Target, the LysR family transcriptional regulator substrate-binding protein of Shouchella clausii: MPINEKDVEITPFTSTTCLFCASPTYKTLHNGTHSLTELTRYPLVSFSAGSSTRSFLERLFQQQGQTFSPELEVGSIELLIECAKLGMGIGFVAKELIKKELERSELVEIPVDIAIPTREIALITKKAAPLSIAARRFYSHLLAN

Starting minibinder: MSNIIYVLVIEPDGEKNLYKVDVKSLAEIDILHLSTGKEITVLRAKGMTDEEFLDLAMKKLMQFRLP

Computed backbone of the complex, before any changes:
Amino acid sequence: MPINEKDVEITPFTSTTCLFCASPTYKTLHNGTHSLTELTRYPLVSFSAGSSTRSFLERLFQQQGQTFSPELEVGSIELLIECAKLGMGIGFVAKELIKKELERSELVEIPVDIAIPTREIALITKKAAPLSIAARRFYSHLLAN
Amino acid sequence: MSNIIYVLVIEPDGEKNLYKVDVKSLAEIDILHLSTGKEITVLRAKGMTDEEFLDLAMKKLMQFRLP
């Protein structure tokens, strides 16, 4: 039990970074760094409107004076990754979700000329209040993944 | 005993988003974005294991931008 300390425990959990990716068959995209305007000249594969990743991407393009207008909208991350691997378009996903595809060279990162922002995530719990069994299970699940 | 985990997400522009995660049970987790009041309830489907449910809730929290 904590004694004489802060009321809360802050556990830095992770940071997450999204990146643009495409099939290695997009050879012109392997060389150098590209603008978001340049990427609009290629097919874009994205989640449906309303998802958090989609909304974040829309804002990135808007900041560059561009409208994000994907040629293909998919309903799952698995399908997005497969479409990108097949060369159907450029995807935008968290790096952690395509770790294997990057290692196997089934997808390649497309560097862009702007900083792709990261999110920092921390878990906050009260030191003096033990978590319920269910809450402890979720907390531990978050930390293990 | 507390059901509550707070999650702080610091956006790249420095904006701080605080989410209240209420783990009511291994069948219901509510995720509330405190500044907007927007809320998502993650419900366990029939036949889903504990681990599948926790993984679904984690993915909703991590991949879904609530406001």

All structures and binding outcomes here are computed predictions, and none has been checked by experiment.

## Mutant 1: Ala57Leu

Ala57, in the binder's helix, rests against target Phe138. With Ala57Leu, the binder is predicted to hold the target about as tightly as the incumbent, the starting design, which stays. Leu57 meets the same ring, but binder Ile29 loses it, so the extra bulk may simply redistribute the packing.

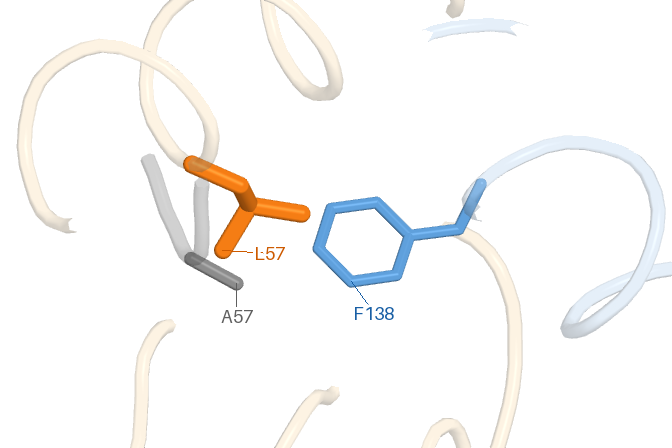
Ala57Leu beside target Phe138, with the old side chain gray, the new one orange and target residues blue. Only one of the repeated predictions is pictured each time, with dashes for its possible hydrogen bonds; only those that persist from model to model count as bonds in the text.

## Mutant 2: Gln63Arg/Pro67Gln

Gln63, in the helix, only grazes target Ser52, and the terminal Pro67 has no lasting contact. Modelled with the target, the Gln63Arg/Pro67Gln mutant appears to be a stronger binder, and it becomes the incumbent.

Arg63 forms a salt bridge with target Glu78. Gln67 lies against target Phe47 and hydrogen bonds through its backbone to Ser51 and Thr53. Unlike proline, glutamine has a backbone NH to donate, which may help anchor the tail. Either mutation could account for the gain.

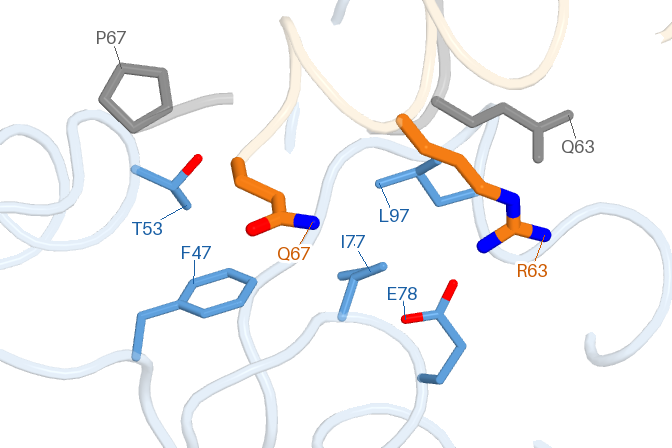
Gln63Arg/Pro67Gln near target Phe47, Thr53 and Glu78, with the old binder laid onto the new pose.

## Mutant 3: Met58Trp/Leu61Lys

Both positions are helical: Met58 touches target His141, Leu142 and Asn145, and Leu61 touches Phe138 and Leu142. After Met58Trp/Leu61Lys, the binder is expected to show a large loss in affinity, and the incumbent stands. No reliable complex emerges, so there are no new contacts to read. A charge on this hydrophobic patch, an oversized tryptophan, or both could be responsible.

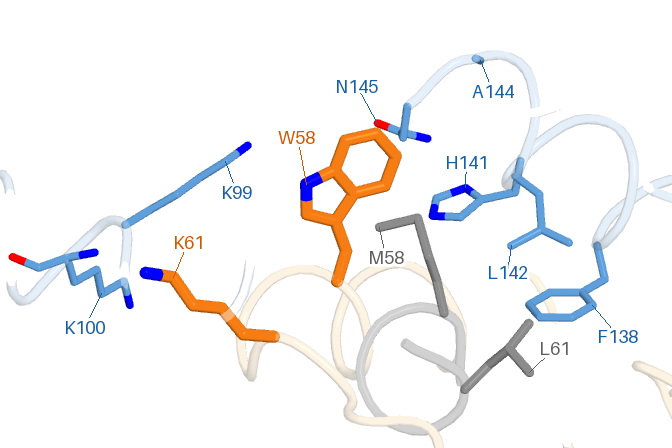
Met58Trp/Leu61Lys laid onto the earlier pose, near target Phe138, His141 and Leu142.

## Mutant 4: Ser2Val/Arg63Gly

Ser2, in the N-terminal loop, makes backbone hydrogen bonds with target Pro130 and Ser132, while Arg63 pairs with target Glu78. Predicted binding strength for Ser2Val/Arg63Gly is lower than for the incumbent, so both mutations are dropped.

Val2 keeps the backbone bonds and adds contact with target Ala129. Gly63 only brushes target Ile77 and Leu97. The missing salt bridge and glycine's tendency to loosen helices are plausible causes, though the mutations are not tested separately.

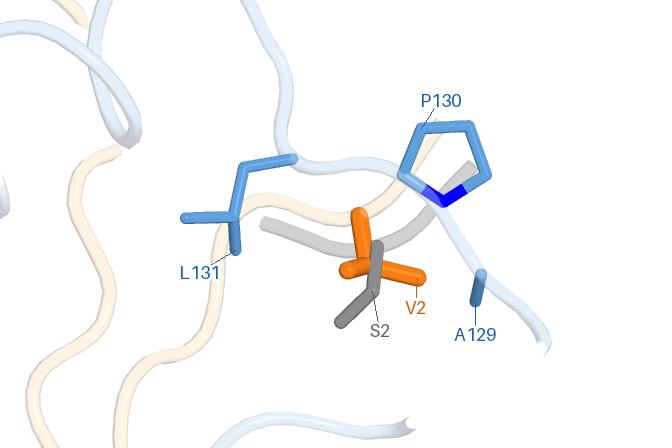
Ser2Val beside target Ala129, Pro130 and Leu131.

## Mutant 5: Glu51Leu/Leu54Phe

In the helix, Glu51 forms a salt bridge with target Arg137, and Leu54 sits against Arg137, Phe138 and His141. Glu51Leu/Leu54Phe gives a binder computed to be about as tight as the incumbent, which is retained. Phe54 keeps the same partners, while Leu51 just skims target His141. The Glu51 bridge looks dispensable here, perhaps because binder Asp50 also pairs with Arg137.

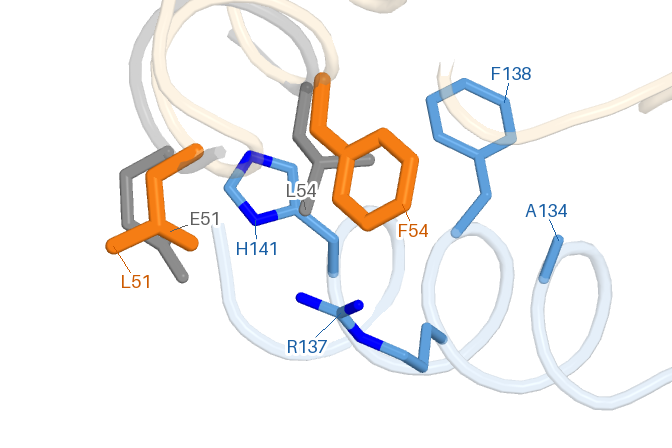
Glu51Leu/Leu54Phe near target Arg137, Phe138 and His141.

## Mutant 6: Leu61Glu

Helical Leu61, which contacts target Phe138 and Leu142, now changes alone. The modelled Leu61Glu mutant appears to be a far weaker binder and is discarded. It settles into no dependable position on the target. A carboxylate probably pays heavily for shedding water against these nonpolar side chains, and Lys61 may have met a similar problem in mutant 3.

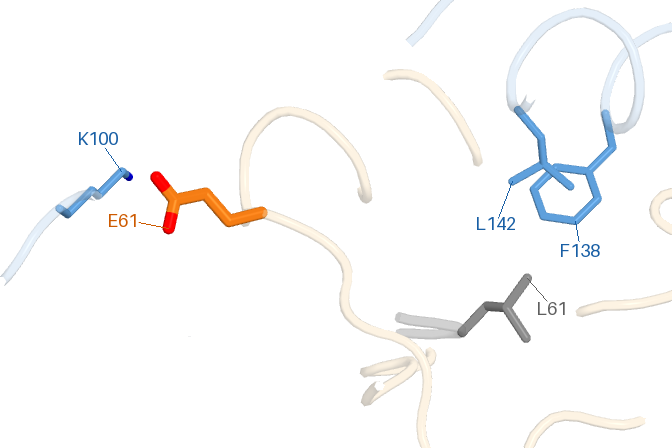
Leu61Glu laid onto the earlier pose, near target Lys100, Phe138 and Leu142.

## Mutant 7: Leu18Ile/Leu61Met

Leu18, on the binder's second strand, touches target Ile3, and Leu61 again starts against Phe138 and Leu142. After Leu18Ile/Leu61Met, predicted affinity falls far below that of the incumbent, which remains.

Ile18 still touches target Ile3. Met61 keeps Leu142 but loses Phe138, and the binder's tail slips off target Thr16 and Phe47. Position 61 may need leucine's shape as well as its hydrophobicity, although Leu18Ile could share the blame.

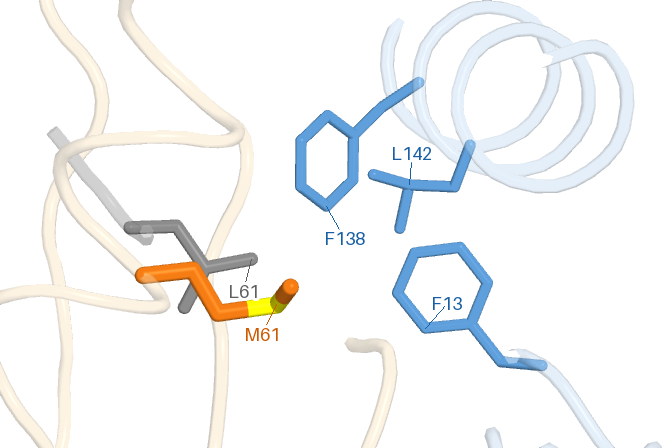
Leu61Met near target Phe13, Phe138 and Leu142.

## Mutant 8: Val9Ile/Asn17Asp

Val9, on the first strand, lies against target Arg119 and Ile121. Asn17, on the second, is marginally in contact with target Ser52. Computed binding strength for Val9Ile/Asn17Asp is higher than for the incumbent, and this mutant takes over.

Ile9 keeps both partners, Asp17 hydrogen bonds to target Ser52, and binder Glu11 gains a salt bridge with target Arg59. Fuller packing from isoleucine and a stronger hydrogen bond acceptor in aspartate may both contribute.

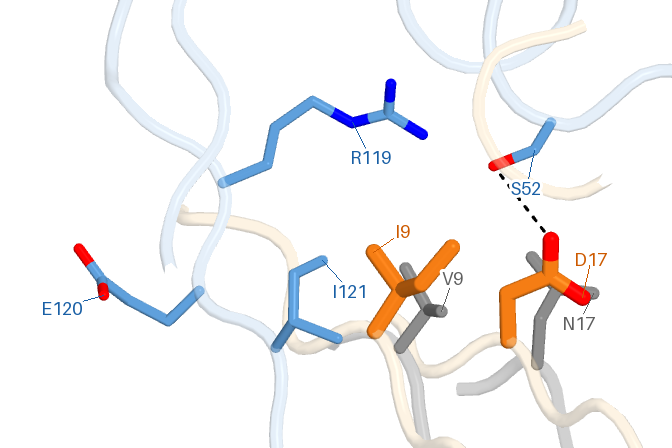
Val9Ile/Asn17Asp near target Ser52, Arg119 and Ile121.

## Mutant 9: Asp13Val/Ile29Lys

Asp13, in a loop, pairs with target Arg59, and Ile29, on the third strand, touches target Phe138. Asp13Val/Ile29Lys is predicted to bind far more loosely than the incumbent and is set aside. The complex cannot be modelled with confidence. Lysine beside Phe138 is a plausible culprit, but valine also removes a salt bridge, and the two effects cannot be separated.

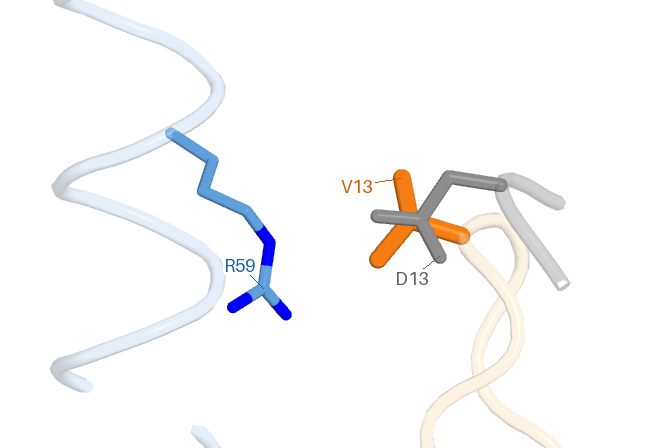
Asp13Val beside target Arg59.

## Mutant 10: Asp50Glu/Gln67Ser

Helical Asp50 forms a salt bridge with target Arg137. Gln67 touches target Phe47 and Ile77 and hydrogen bonds to Ser51, Ser52, Thr53 and Gly75. In the model, Asp50Glu/Gln67Ser seems to bind no differently, so the incumbent stays.

Glu50 preserves the bridge. Ser67 gives up the bonds to target Ser51 and Gly75 but keeps the packing and the backbone bonds with Ser52 and Thr53. A small polar residue apparently suffices here.

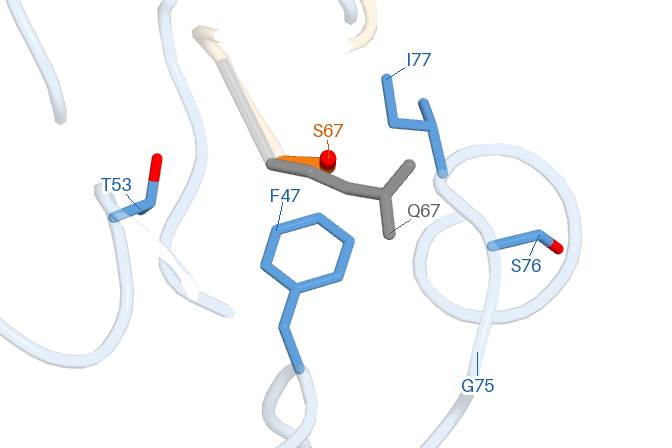
Gln67Ser near target Phe47, Thr53, Gly75 and Ile77.

## Mutant 11: Ser25Met/Asp55Trp

Ser25, on the second strand, grazes target Ala134, and helical Asp55 grazes target His141. After Ser25Met/Asp55Trp, a large loss in affinity is expected, and neither mutation is kept. Both larger side chains still make only glancing contact. Elsewhere, the links from binder Glu11 to target Arg59 and from binder Asp17 to target Ser52 disappear. The binder may have shifted, but the local contacts do not explain so large a drop.

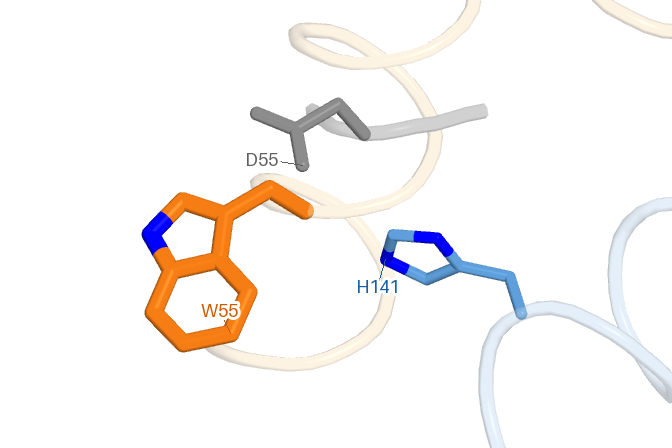
Asp55Trp beside target His141.

## Mutant 12: Ser2Glu

Ser2 binds target Pro130 and Ser132 through its backbone. Predicted binding strength for Ser2Glu is level with the incumbent, which is kept. Glu2 retains those bonds, forms a salt bridge with target Lys126 and touches Leu131, while binder Met1 and Ile5 lose Leu131. Since valine also preserved the bonds, this position probably works mainly through its backbone.

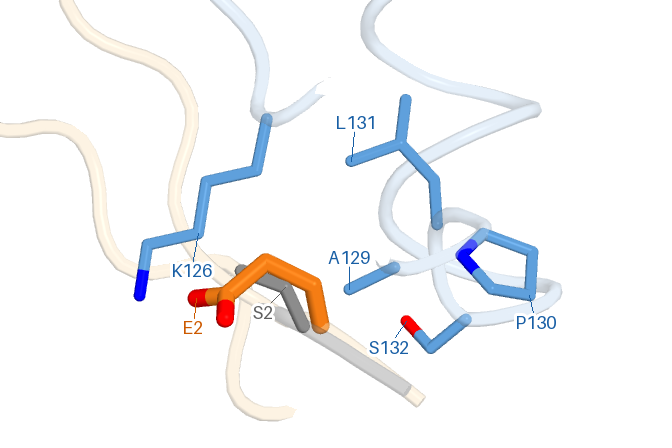
Ser2Glu near target Lys126, Pro130, Leu131 and Ser132.

## Mutant 13: Ile10Arg

Binder Ile10, on the first strand, pairs backbone to backbone with target Glu120. Ile10Arg yields a binder predicted to be tighter than the incumbent, and it is carried forward.

Arg10 shows only the same backbone pairing. Binder Glu11 gains contact with target Phe56, Asp13 loses its bridge to target Arg59, and binder Glu15 and Lys16 approach like charges on the target. Arginine may suit the acidic surroundings of Glu120, but no salt bridge appears, and the contacts leave the gain unexplained.

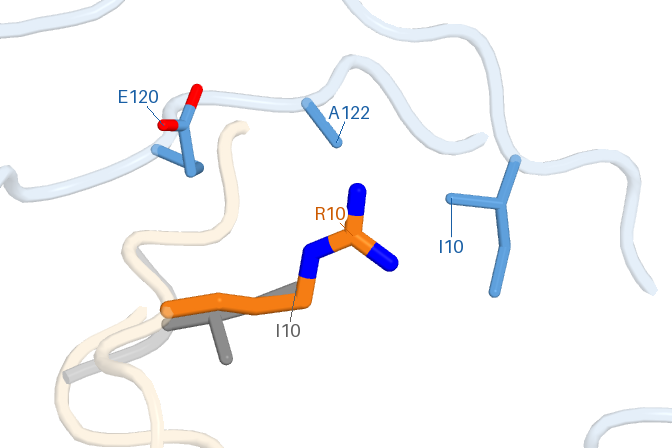
Binder mutation Ile10Arg near target Ile10, Glu120 and Ala122.

## Mutant 14: Glu11Asp/Thr36Ser

Glu11, ending the first strand, touches target Phe56 and pairs with Arg59 and Arg119. Thr36, in a loop, rests on target Gly50. Modelled in the complex, Glu11Asp/Thr36Ser seems to bind about equally well, leaving the incumbent in place. Asp11 keeps all those interactions, while Ser36 hardly reaches Gly50. Charge probably matters more than length at position 11.

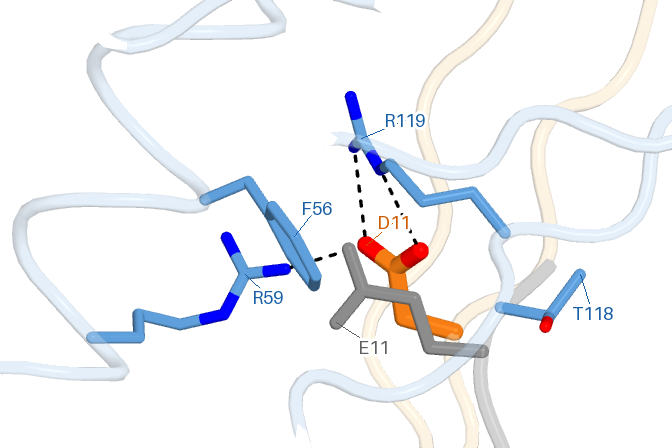
Glu11Asp near target Phe56, Arg59 and Arg119.

## Mutant 15: Ile4Met/Ile5Leu

On the first strand, Ile4 lightly contacts target Ile124 and Leu131, and Ile5 nestles against Leu123, Leu131 and Tyr139. After Ile4Met/Ile5Leu, predicted affinity is on a par with the incumbent, which stays. Met4 skims target Leu131, and Leu5 trades firm packing for light contacts with residues including Leu123, Ala135 and Phe138. This hydrophobic pocket seems to tolerate a change of shape.

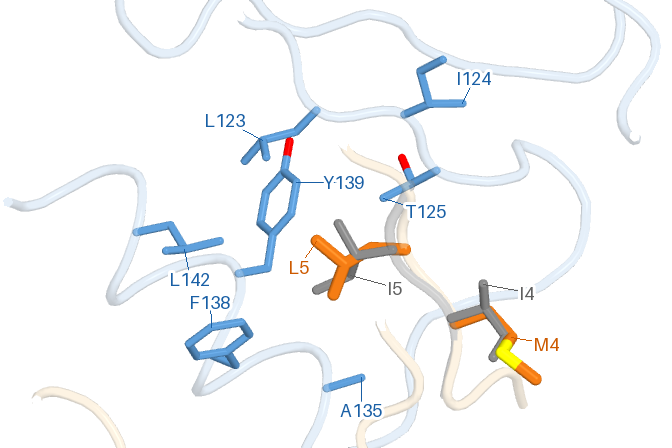
Ile4Met/Ile5Leu near target Leu123, Ile124, Phe138 and Tyr139.

## Mutant 16: Gln67Leu

Terminal Gln67 lies against target Phe47 and bonds through its backbone to Ser51 and Thr53. Computed binding strength for Gln67Leu is far lower than for the incumbent, and the mutation is rejected.

Leu67 touches target Phe47 and Ile77 and keeps the Ser51 bond but loses Thr53. Binder Glu11 also loses target Phe56 and Arg59. Glutamine and serine both held Thr53, so a bulky nonpolar side chain probably pulls the tail out of its hydrogen bonding position.

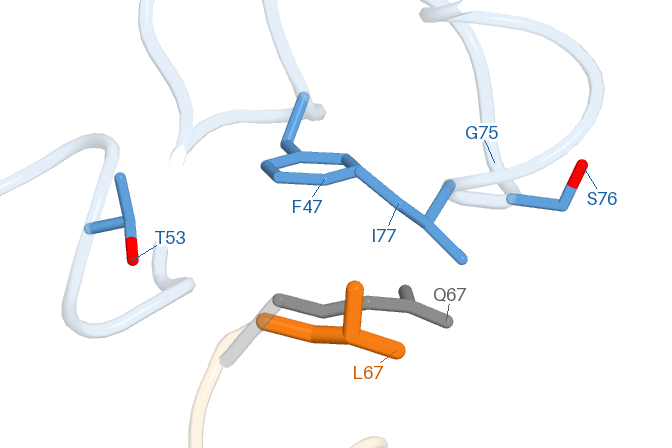
Gln67Leu near target Phe47, Thr53 and Ile77.

## Overall best design

Mutant 13 is the best design, carrying Val9Ile/Ile10Arg/Asn17Asp/Gln63Arg/Pro67Gln. It is predicted to bind far better than the starting design, with a confidently modelled interface.

Final sequence: MSNIIYVLIREPDGEKDLYKVDVKSLAEIDILHLSTGKEITVLRAKGMTDEEFLDLAMKKLMRFRLQ

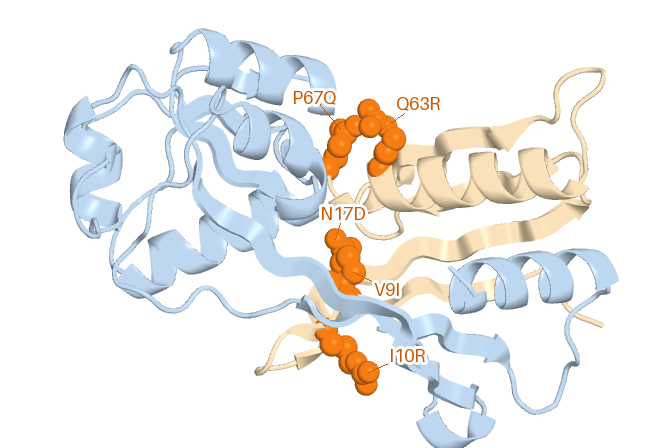
The final complex, with the target pale blue, the binder pale orange and side chains that differ from the start as orange spheres.

## What the target wants

The predictions favor a binder whose first strand pairs, through positions 6, 8 and 10, with target Ile124, Ala122 and Glu120, and whose N-terminal backbone holds Pro130 and Ser132. Along that strand they favor aliphatic residues at 5 and 9, arginine over isoleucine at 10, and an acid at 11 facing target Arg59 and Arg119.

The target surface around Phe138 and Leu142 is best covered by nonpolar side chains, including binder Val21, Val23, Ile29, Met58 and especially Leu61, with an acid at 50 for nearby target Arg137. Toward the other end of the interface, the models favor Asp17 for target Ser52, Arg63 for target Glu78, and glutamine or serine at 67, with its backbone bonded to target Thr53.

The clearest changes to avoid are glutamate at 61 and leucine at 67, each predicted to be very costly alone. Other replacements of Leu61, lysine at 29, glycine at 63 and added bulk at 25, 55 or 58 are also suspect, though each was tested only alongside another mutation.